User: The target is the ParE toxin of an archaeal ParDE toxin-antitoxin system, and the binder is a 94-residue minibinder.

Target sequence: MFDFDLSDELREWVRSSKDKALVERVKKKIGEIVSRDEETIDGYKNLRKPLEEFKRVHIGNFVLTFRVYKEKRFVFFHSLRHHDEAYRL
Starting binder, the first reference: MLSVDEFVALVAKQVDEDLPGVDPEIRRQAKDALRDLIRAIAAAVKAGESLRGLARYFRRVASFEGLLTPDQYEVLQDQTLGARIYLEQKYASQ

Predicted structure:
Amino acid sequence: MFDFDLSDELREWVRSSKDKALVERVKKKIGEIVSRDEETIDGYKNLRKPLEEFKRVHIGNFVLTFRVYKEKRFVFFHSLRHHDEAYRL
Amino acid sequence: MLSVDEFVALVAKQVDEDLPGVDPEIRRQAKDALRDLIRAIAAAVKAGESLRGLARYFRRVASFEGLLTPDQYEVLQDQTLGARIYLEQKYASQ
């Protein structure tokens, strides 16, 4: 199981969003990701170069991006963005 | 830290490498749409402005979903997302 933290932006969104169903889906996905082991966490797809250091998963029409620091057993969750549109969180 | 021009060039190069089987004119148009979007994002982030004014740029890139397979379109989605991440980080430290 990995330790984790959220970006300030994502932390504020989780605290303040009115879309509680989406918040719960995001929390569930975070739990799934951090419950992986060092081998299975590599199965998440990376962004293309030049940002291949970030991994991403879909949550409906949104994409959650995160970075894995395997040497520290740590995951940093960077952002949630709509896959095609400039939505505010 | 790459300049916006250097970042745009890397994105265009990566699209060529990831979409070799796509019609060259469609690929050229997709790269143009990404360049325009990336530059618009850079200007907005640098100015501390919302990306909501850039809807037409996002829609132009999204229009390629009908011209590409899902895996090919994902290349453009990843580059859009990567550009947002990169440019937000670039100007957060300035």
């Amino acid at each position: 199981m990995f330790d984790f933290d959220l970006s300030d932006e994502l932390r504020e969104w989780v605290r303040s969003s009115k879309d509680k169903a989406l918040v719960e889906r995001v929390k569930k996905k975070i739990g799934e990701i951090v419950s992986r082991d060092e081998e299975t966490i590599d199965g998440y797809k990376n962004l293309r170069k030049p940002l291949e250091e970030f991994k991403r998963v879909h949550i409906g029409n949104f994409v959650l991006t995160f970075r894995v620091y395997k040497e520290k057993r740590f995951v940093f969750f960077h952002s949630l963005r709509h896959h095609d549109e400039a939505y505010r969180l | 830290m790459l300049s916006v021009d250097e970042f745009v060039a890397l994105v265009a190069k990566q699209v060529d490498e990831d979409l070799p089987g796509v019609d060259p004119e469609i690929r050229r148009q997709a790269k143009d749409a990404l360049r325009d979007l990336i530059r618009a994002i850079a200007a907005a982030v640098k100015a501390g402005e919302s990306l909501r004014g850039l809807a037409r740029y996002f829609r132009r890139v999204a229009s390629f979903e009908g011209l590409l397979t899902p895996d090919q379109y994902e290349v453009l989605q990843d580059q859009t997302l990567g550009a947002r991440i990169y440019l937000e980080q670039k100007y957060a430290s300035q």

Expert: Every complex discussed here is a computer model, and every binding outcome is a prediction from such models, not a measurement.

User: Take the paired substitution F58L and D78E first. What do the old residues do?

Expert: Binder Phe58, on helix 3, rests against target Glu85 and Ala86. Binder Asp78, on helix 4, forms salt bridges with target Arg48 and Arg56 and also contacts Leu47. The variant is predicted to bind worse, so the reference stays as it was. Leu58 now meets Ala86 and Leu89, while Glu78 keeps both salt bridges but loses Leu47. One possible reason is that the longer acid fits less neatly here, though the pair can't be separated.

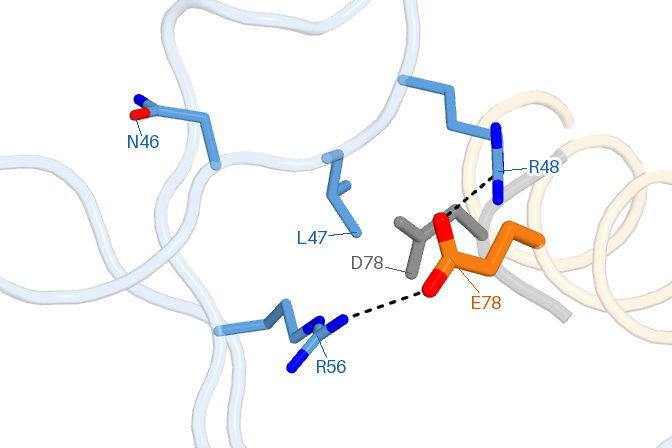
Binder D78E near target Leu47, Arg48 and Arg56, with the old side chain gray, the new one orange and target residues blue. Each close-up shows one of several predicted models, with close polar atoms joined by dashes; only those that persist from model to model count as bonds in the text.

User: Next, on the starting design again, A62M with I85H. What changes at the interface?

Expert: Binder Ala62, on helix 3, has no lasting contact with the target. Binder Ile85, on helix 4, sits among target Phe54, Thr65 and His78. This variant underperforms the reference in silico and is not carried forward. Met62 reaches Asp84, and His85 hydrogen-bonds to Thr65 but loses Phe54 and His78. Trading a greasy side chain for a more polar one probably costs nonpolar contact, although Met62 may share the blame.

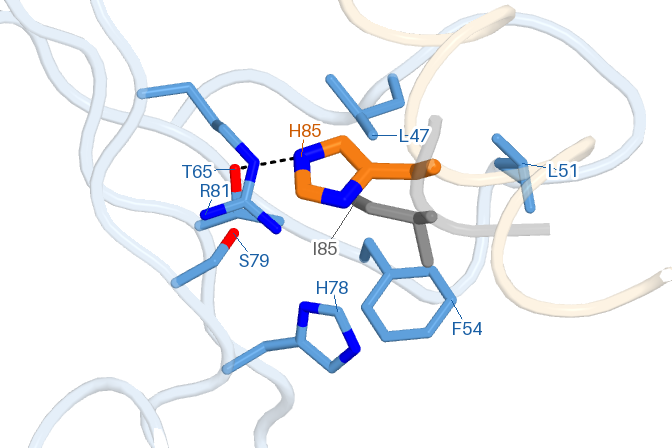
Binder I85H near target Phe54, Thr65 and His78.

User: What about Y86T alone, also on helix 4?

Expert: Binder Tyr86 makes only a light contact with target Leu51, so it looks like a minor position. Even so, the substitution is expected to hurt binding badly, and the reference is unchanged. The modelled complex is too uncertain to read any contacts for Thr86. Thr is much smaller and lacks the aromatic ring, which may matter, but that one light contact doesn't explain so large a drop.

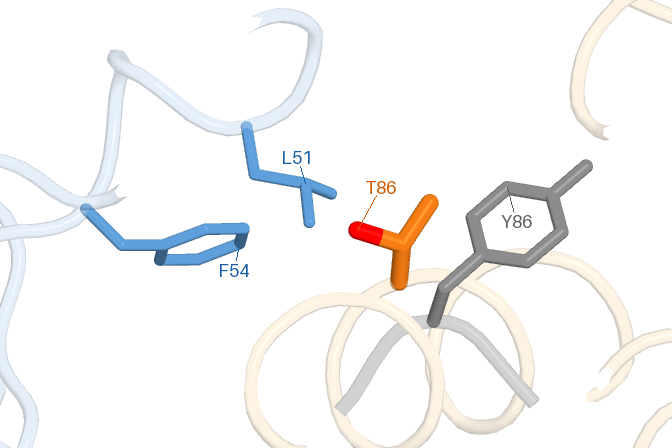
Binder Y86T near target Leu51 and Phe54.

User: Now E74Q together with D78Y. Both residues are acids on helix 4; what do they hold?

Expert: Binder Glu74 forms salt bridges with target Lys45 and Arg56. Binder Asp78 pairs with Arg48 and Arg56 and touches Leu47. Replacing both is predicted to weaken binding, so neither change is kept. The binder shifts in the model: Gln74 hydrogen-bonds to His58, and Tyr78 hydrogen-bonds to Arg56 and His58 while resting against Val63. These new contacts are real gains in the model, but two negative charges facing a basic patch are gone, which is the likelier cost. The test doesn't say which loss matters more.

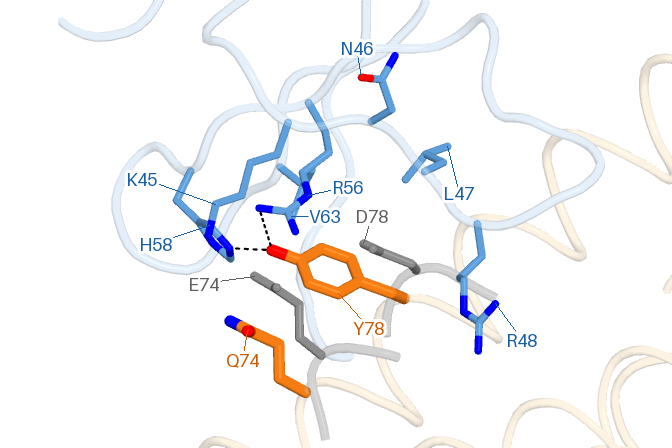
Binder D78Y and E74Q near target Arg48, Arg56, His58 and Val63.

User: Would an aromatic ring suit position 81? The variant is L81F.

Expert: Binder Leu81, on helix 4, sits against target Leu47, Val63, Thr65 and the side chain of Arg81. With Phe there, the design is expected to be a weaker binder, and Leu81 stays. Phe81 keeps most of those neighbours, loses Thr65 and adds Ala86 and Tyr87. Elsewhere, binder Tyr73 gives up its hydrogen bond to target Asp84. The larger ring may crowd its surroundings, so more neighbours here don't mean a better predicted interface.

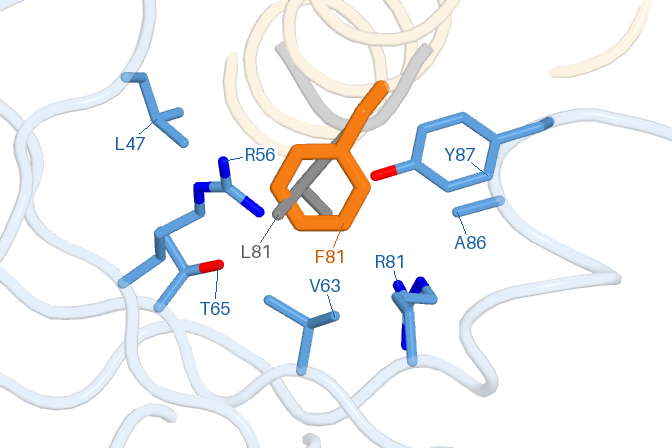
Binder L81F near target Leu47, Val63, Arg81, Ala86 and Tyr87.

User: Q77N keeps the same chemical group on a shorter side chain. What does the original reach?

Expert: Binder Gln77, on helix 4, hydrogen-bonds to target His83 and Asp84. Shortening it is predicted to weaken binding, and the reference keeps Gln. Asn77 comes near the same two residues but no longer holds a hydrogen bond to either. Since the amide is unchanged, the missing length is the probable cause.

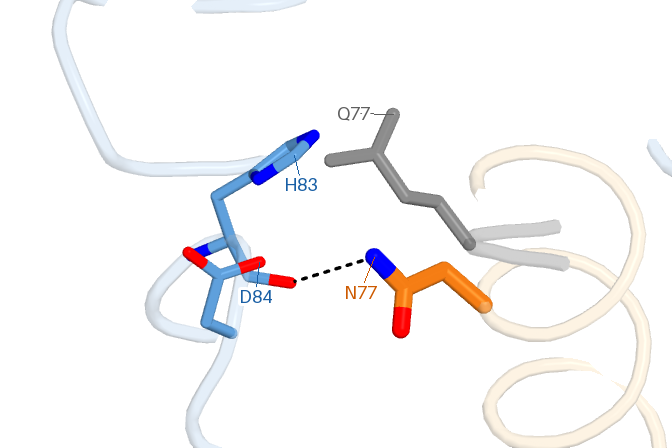
Binder Q77N near target His83 and Asp84.

User: Here E74Q returns, this time with I85V. How does that pair compare with the reference?

Expert: In the reference, binder Glu74 has its salt bridges to target Lys45 and Arg56, and binder Ile85 fills the space by Phe54, Thr65 and His78. The pair is predicted to bind worse and is set aside. Val85 keeps all three neighbours and adds Leu51, whereas Gln74 is left with a faint contact to Arg48. The whole binder also shifts. The lost charge at position 74 is a plausible reason, but the smaller side chain at 85 can't be cleared.

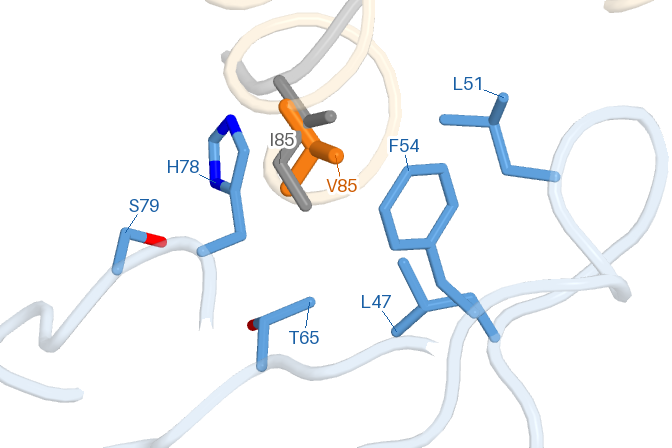
Binder I85V near target Leu51, Phe54, Thr65 and His78.

User: Moving to a loop, what does R52Y do?

Expert: Binder Arg52 only grazes target Ala86. The substitution is predicted to make little difference, and with no gain to carry forward, Arg52 remains. Tyr52 finds a new neighbour in target Tyr87, while binder Leu81 loses its contact with Thr65. A fresh aromatic contact at this edge seems to add little.

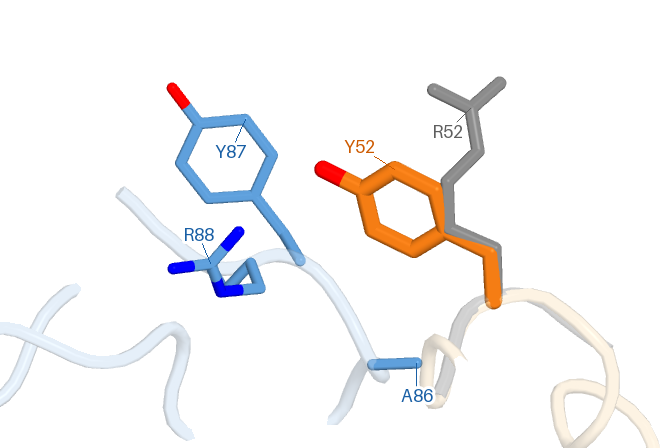
Binder R52Y near target Ala86 and Tyr87.

User: Now a pair on two helices: Q14E on helix 1 and Y73N on helix 4.

Expert: Binder Gln14 lies against target Lys49, and binder Tyr73 contacts and hydrogen-bonds to target Asp84. Together the two substitutions are expected to hurt, so the reference holds. Glu14 touches both Arg48 and Lys49, but Asn73 has no lasting contact with the target, and the binder shifts. Losing the large Tyr side chain may outweigh what the acid gains beside basic residues, though the pair leaves that open.

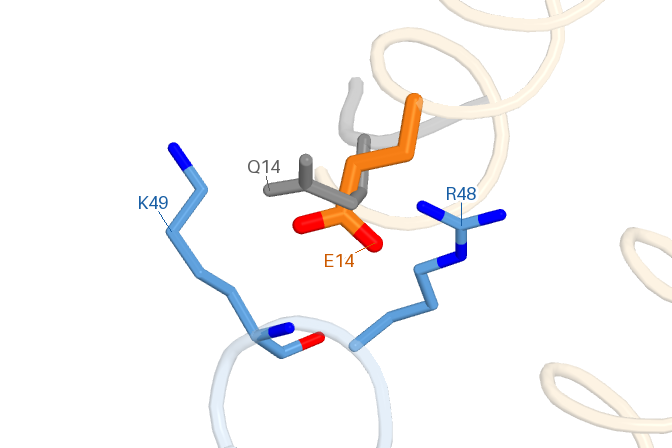
Binder Q14E near target Arg48 and Lys49.

User: What if D71W is combined with D78Q, both on helix 4?

Expert: Binder Asp71 lightly touches target Arg48, while binder Asp78 has salt bridges with Arg48 and Arg56. The variant falls far below the reference in predicted binding, and both Asp residues stay. The model is too unsure of this complex to show what Trp71 or Gln78 contacts. Two negative charges near basic residues have been removed, which fits a loss, but the role of the bulky Trp can't be told apart.

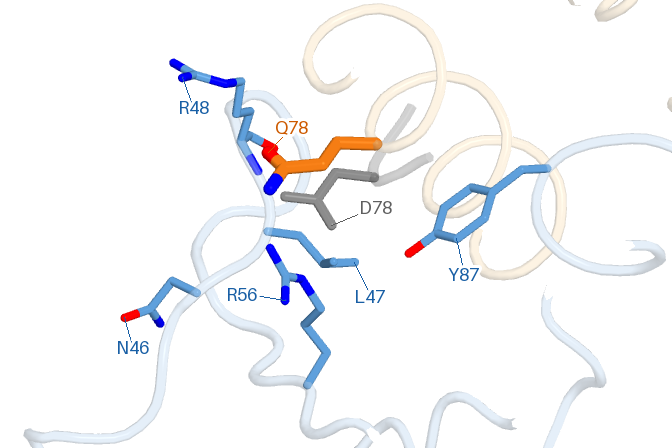
Binder D78Q near target Leu47, Arg48 and Arg56.

User: Back to helix 1 with Q14Y, a single substitution. What happens there?

Expert: Binder Gln14 starts with one neighbour, target Lys49. Tyr is predicted to strengthen binding by a large margin, so Q14Y is carried forward and this variant becomes the new reference. Tyr14 keeps Lys49 and adds Pro50. Binder Asp78 also gains a hydrogen bond to the backbone of Arg48. Some polar contacts disappear: Asp18 with Arg48, Tyr73 with Asp84, and Glu74 with Lys45. A broad aromatic side chain against Pro50 and Lys49 is the likely source of the gain, despite those losses.

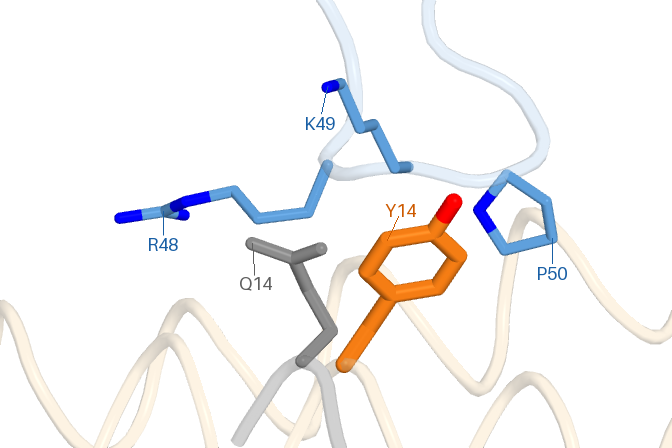
Binder Q14Y near target Lys49 and Pro50.

User: With Tyr14 in place, what do F7Y and E65R do together?

Expert: Binder Phe7, on helix 1, rests against target Pro50 and Leu51. Binder Glu65, on helix 3, has no lasting contact in this reference, though in the starting model it sat near the like charge of Asp84. The pair outperforms the reference in silico, so both substitutions are carried forward alongside Q14Y. Tyr7 keeps the same two neighbours, and Arg65 forms a salt bridge with Asp84. Binder Tyr86 also settles against Leu51. Opposite charges at Arg65 and Asp84 offer the clearest reason, but F7Y was not tested apart from it.

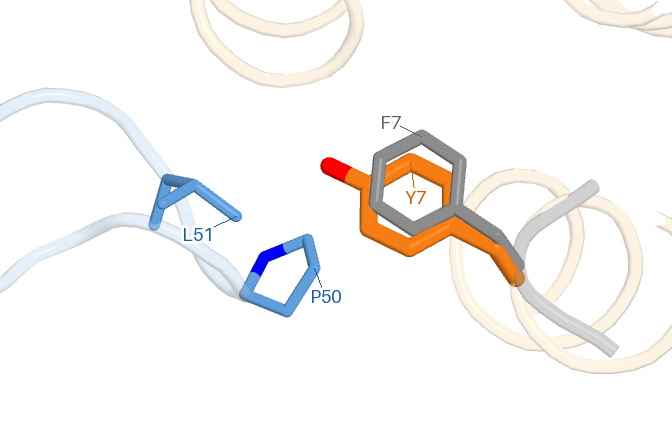
Binder F7Y near target Pro50 and Leu51.

User: Now Y14D, along with Q89Y at the far end of helix 4. Could an acid work at 14, so close to Arg48?

Expert: Binder Tyr14 contacts target Lys49 and Pro50, and binder Gln89 just grazes Phe54. The variant is predicted to bind far worse, so Tyr14 and Gln89 stay. Asp14 does form a salt bridge with Arg48, but it gives up Lys49 and Pro50. Tyr89 makes no lasting contact, and binder Tyr7 loses Leu51. The salt bridge apparently doesn't replace the aromatic surface, although Q89Y may add to the damage.

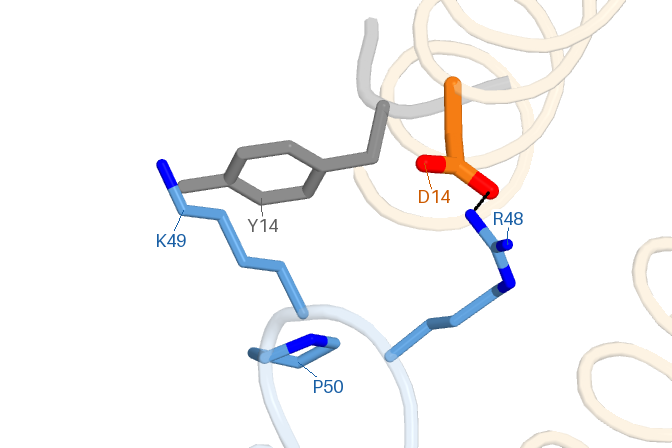
Binder Y14D near target Arg48, Lys49 and Pro50.

User: Position 62 comes up again, now as A62E alone. What is nearby?

Expert: Binder Ala62 has a slight contact with target Ala86, and Asp84 is close. Glu is expected to make a weaker binder, and Ala62 is retained. Glu62 lies against Asp84, so two negative charges face each other, which is the probable problem. Binder Arg84 also loses its salt bridge with target Glu85, and binder Phe58 loses Leu89.

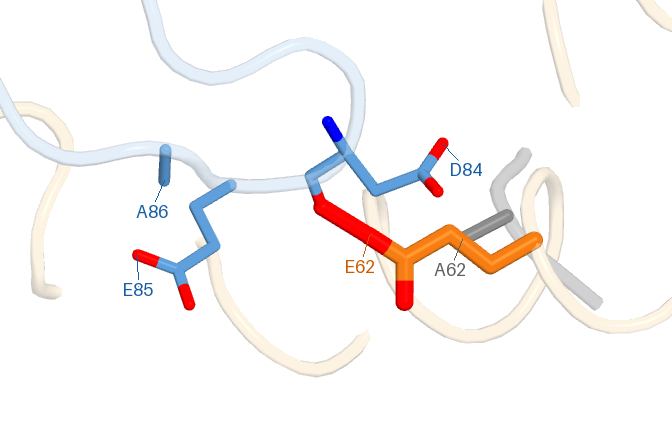
Binder A62E near target Asp84 and Ala86.

User: D78E was part of the first pair. What does it do alone, in the current reference?

Expert: Binder Asp78 now touches target Leu47 and Arg48, hydrogen-bonds to the backbone of Arg48 and forms a salt bridge with Arg56. By itself, D78E is predicted to weaken binding greatly, and Asp78 stays. Glu78 keeps the hydrogen bond and has salt bridges to both Arg48 and Arg56, yet it loses Leu47. Binder Leu81 loses Leu47 too, and binder Leu10 loses Pro50. The extra length may upset the fit, but the contacts don't fully explain such a large loss.

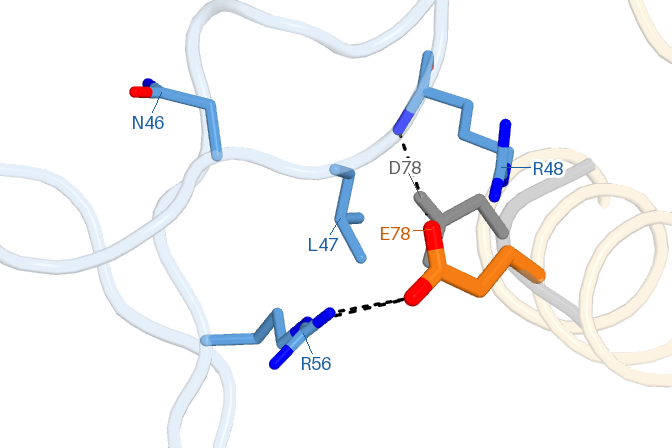
Binder D78E near target Leu47, Arg48 and Arg56 in the later reference.

User: And V8I, on helix 1?

Expert: Binder Val8 has no lasting contact with the target. The variant is predicted to bind about as well as the reference, so Val8 is kept. Ile8 doesn't reach the target either, which fits a small change away from the interface having little effect.

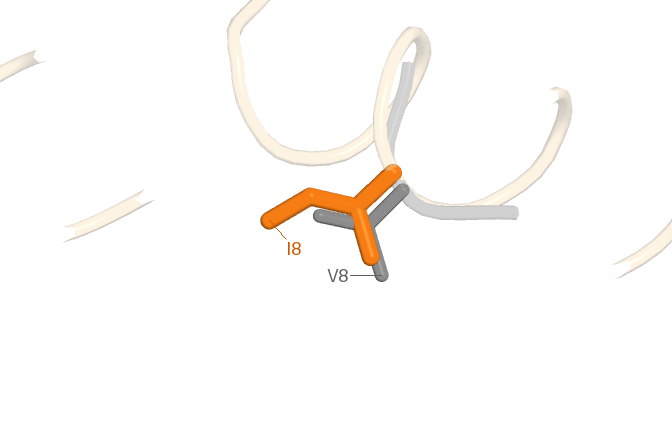
Binder V8I, with no target residue close enough to be drawn.

User: How about R39L on helix 2 together with R52K in the loop?

Expert: Neither binder Arg39 nor binder Arg52 has a lasting target contact in this reference. The pair is expected to leave binding roughly level, and neither change is adopted. Leu39 remains out of contact, and Lys52 only brushes target Leu89. Binder Tyr86 loses its contact with Leu51. Both positions seem peripheral, which would explain the small effect.

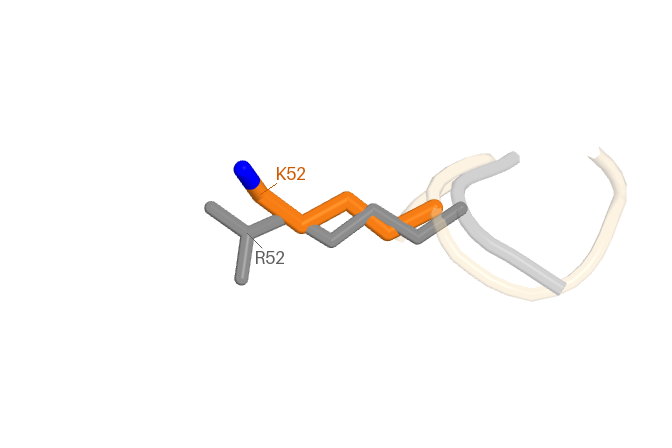
Binder R52K, with no target residue close enough to be drawn.

User: One more swap at position 85: I85L. The two side chains are the same size, so does the shape matter?

Expert: Binder Ile85 sits against target Phe54 and His78. Leu is predicted to bind worse, and Ile85 remains. Leu85 keeps both neighbours and even adds Thr65, while binder Tyr86 loses Leu51. Shape may matter, since size and greasiness hardly change, but the direct contacts don't explain the result.

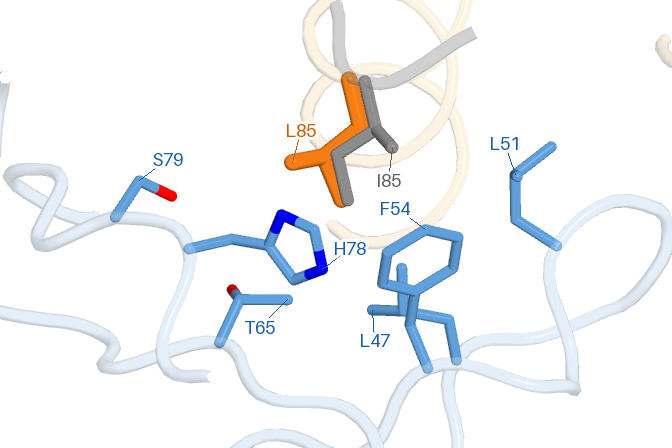
Binder I85L near target Phe54, Thr65 and His78.

User: Which design stands at the end?

Expert: The overall best is the starting design plus Q14Y, F7Y and E65R, and it is predicted to bind far better than the start.

Final binder sequence: MLSVDEYVALVAKYVDEDLPGVDPEIRRQAKDALRDLIRAIAAAVKAGESLRGLARYFRRVASFRGLLTPDQYEVLQDQTLGARIYLEQKYASQ

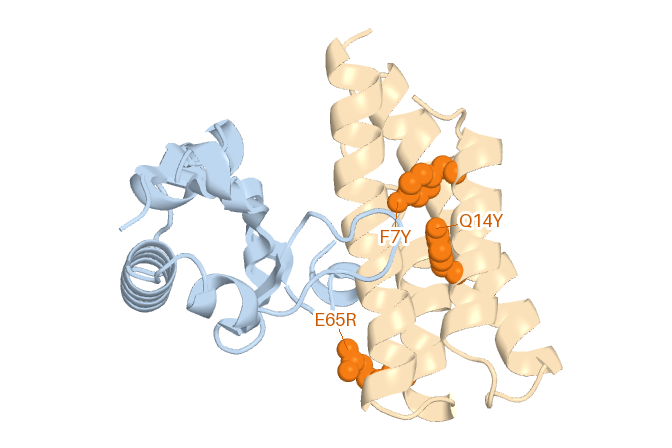
The whole final complex, target pale blue and binder pale orange, with the side chains that differ from the start shown as orange spheres.

User: So what does this target want from a binder?

Expert: The predictions favor a broad aromatic side chain at binder position 14, against target Lys49 and Pro50. Tyr gives a large predicted gain there by itself. The acids tried at 14 came in pairs that did worse, even though they touched basic residues. Position 7 sits against Pro50 and Leu51, and either Phe or Tyr makes those contacts; which is better remains untested in isolation.

Helix 4 carries much of the rest. Position 78 favors Asp, facing Arg48 and Arg56. Glu is predicted to do much worse there even alone, so charge isn't enough and length seems to count. Glu74 faces Arg56, and both variants that neutralized it did worse, though always with a second change. Gln77 needs its full length to hydrogen-bond near His83. Leu81 and Ile85 fill greasy spots: Phe at 81 and Leu at 85 each do worse alone, while Val and His at 85 were tested only in losing pairs. Tyr86 should stay aromatic rather than shrink to Thr, even though its contact with Leu51 looks modest.

Around target Asp84, the predictions favor positive charge and disfavor negative. Arg65 forms a salt bridge there in a winning pair, while Glu62 on its own hurts. Positions 8, 39 and 52 look tolerant of the few changes tried, so they offer little to gain or lose.

The broader lesson is to match charge, size and shape together. Several variants gain contacts in the model and are still predicted to bind worse, so a new contact is a reason to test a substitution, not proof that it helps.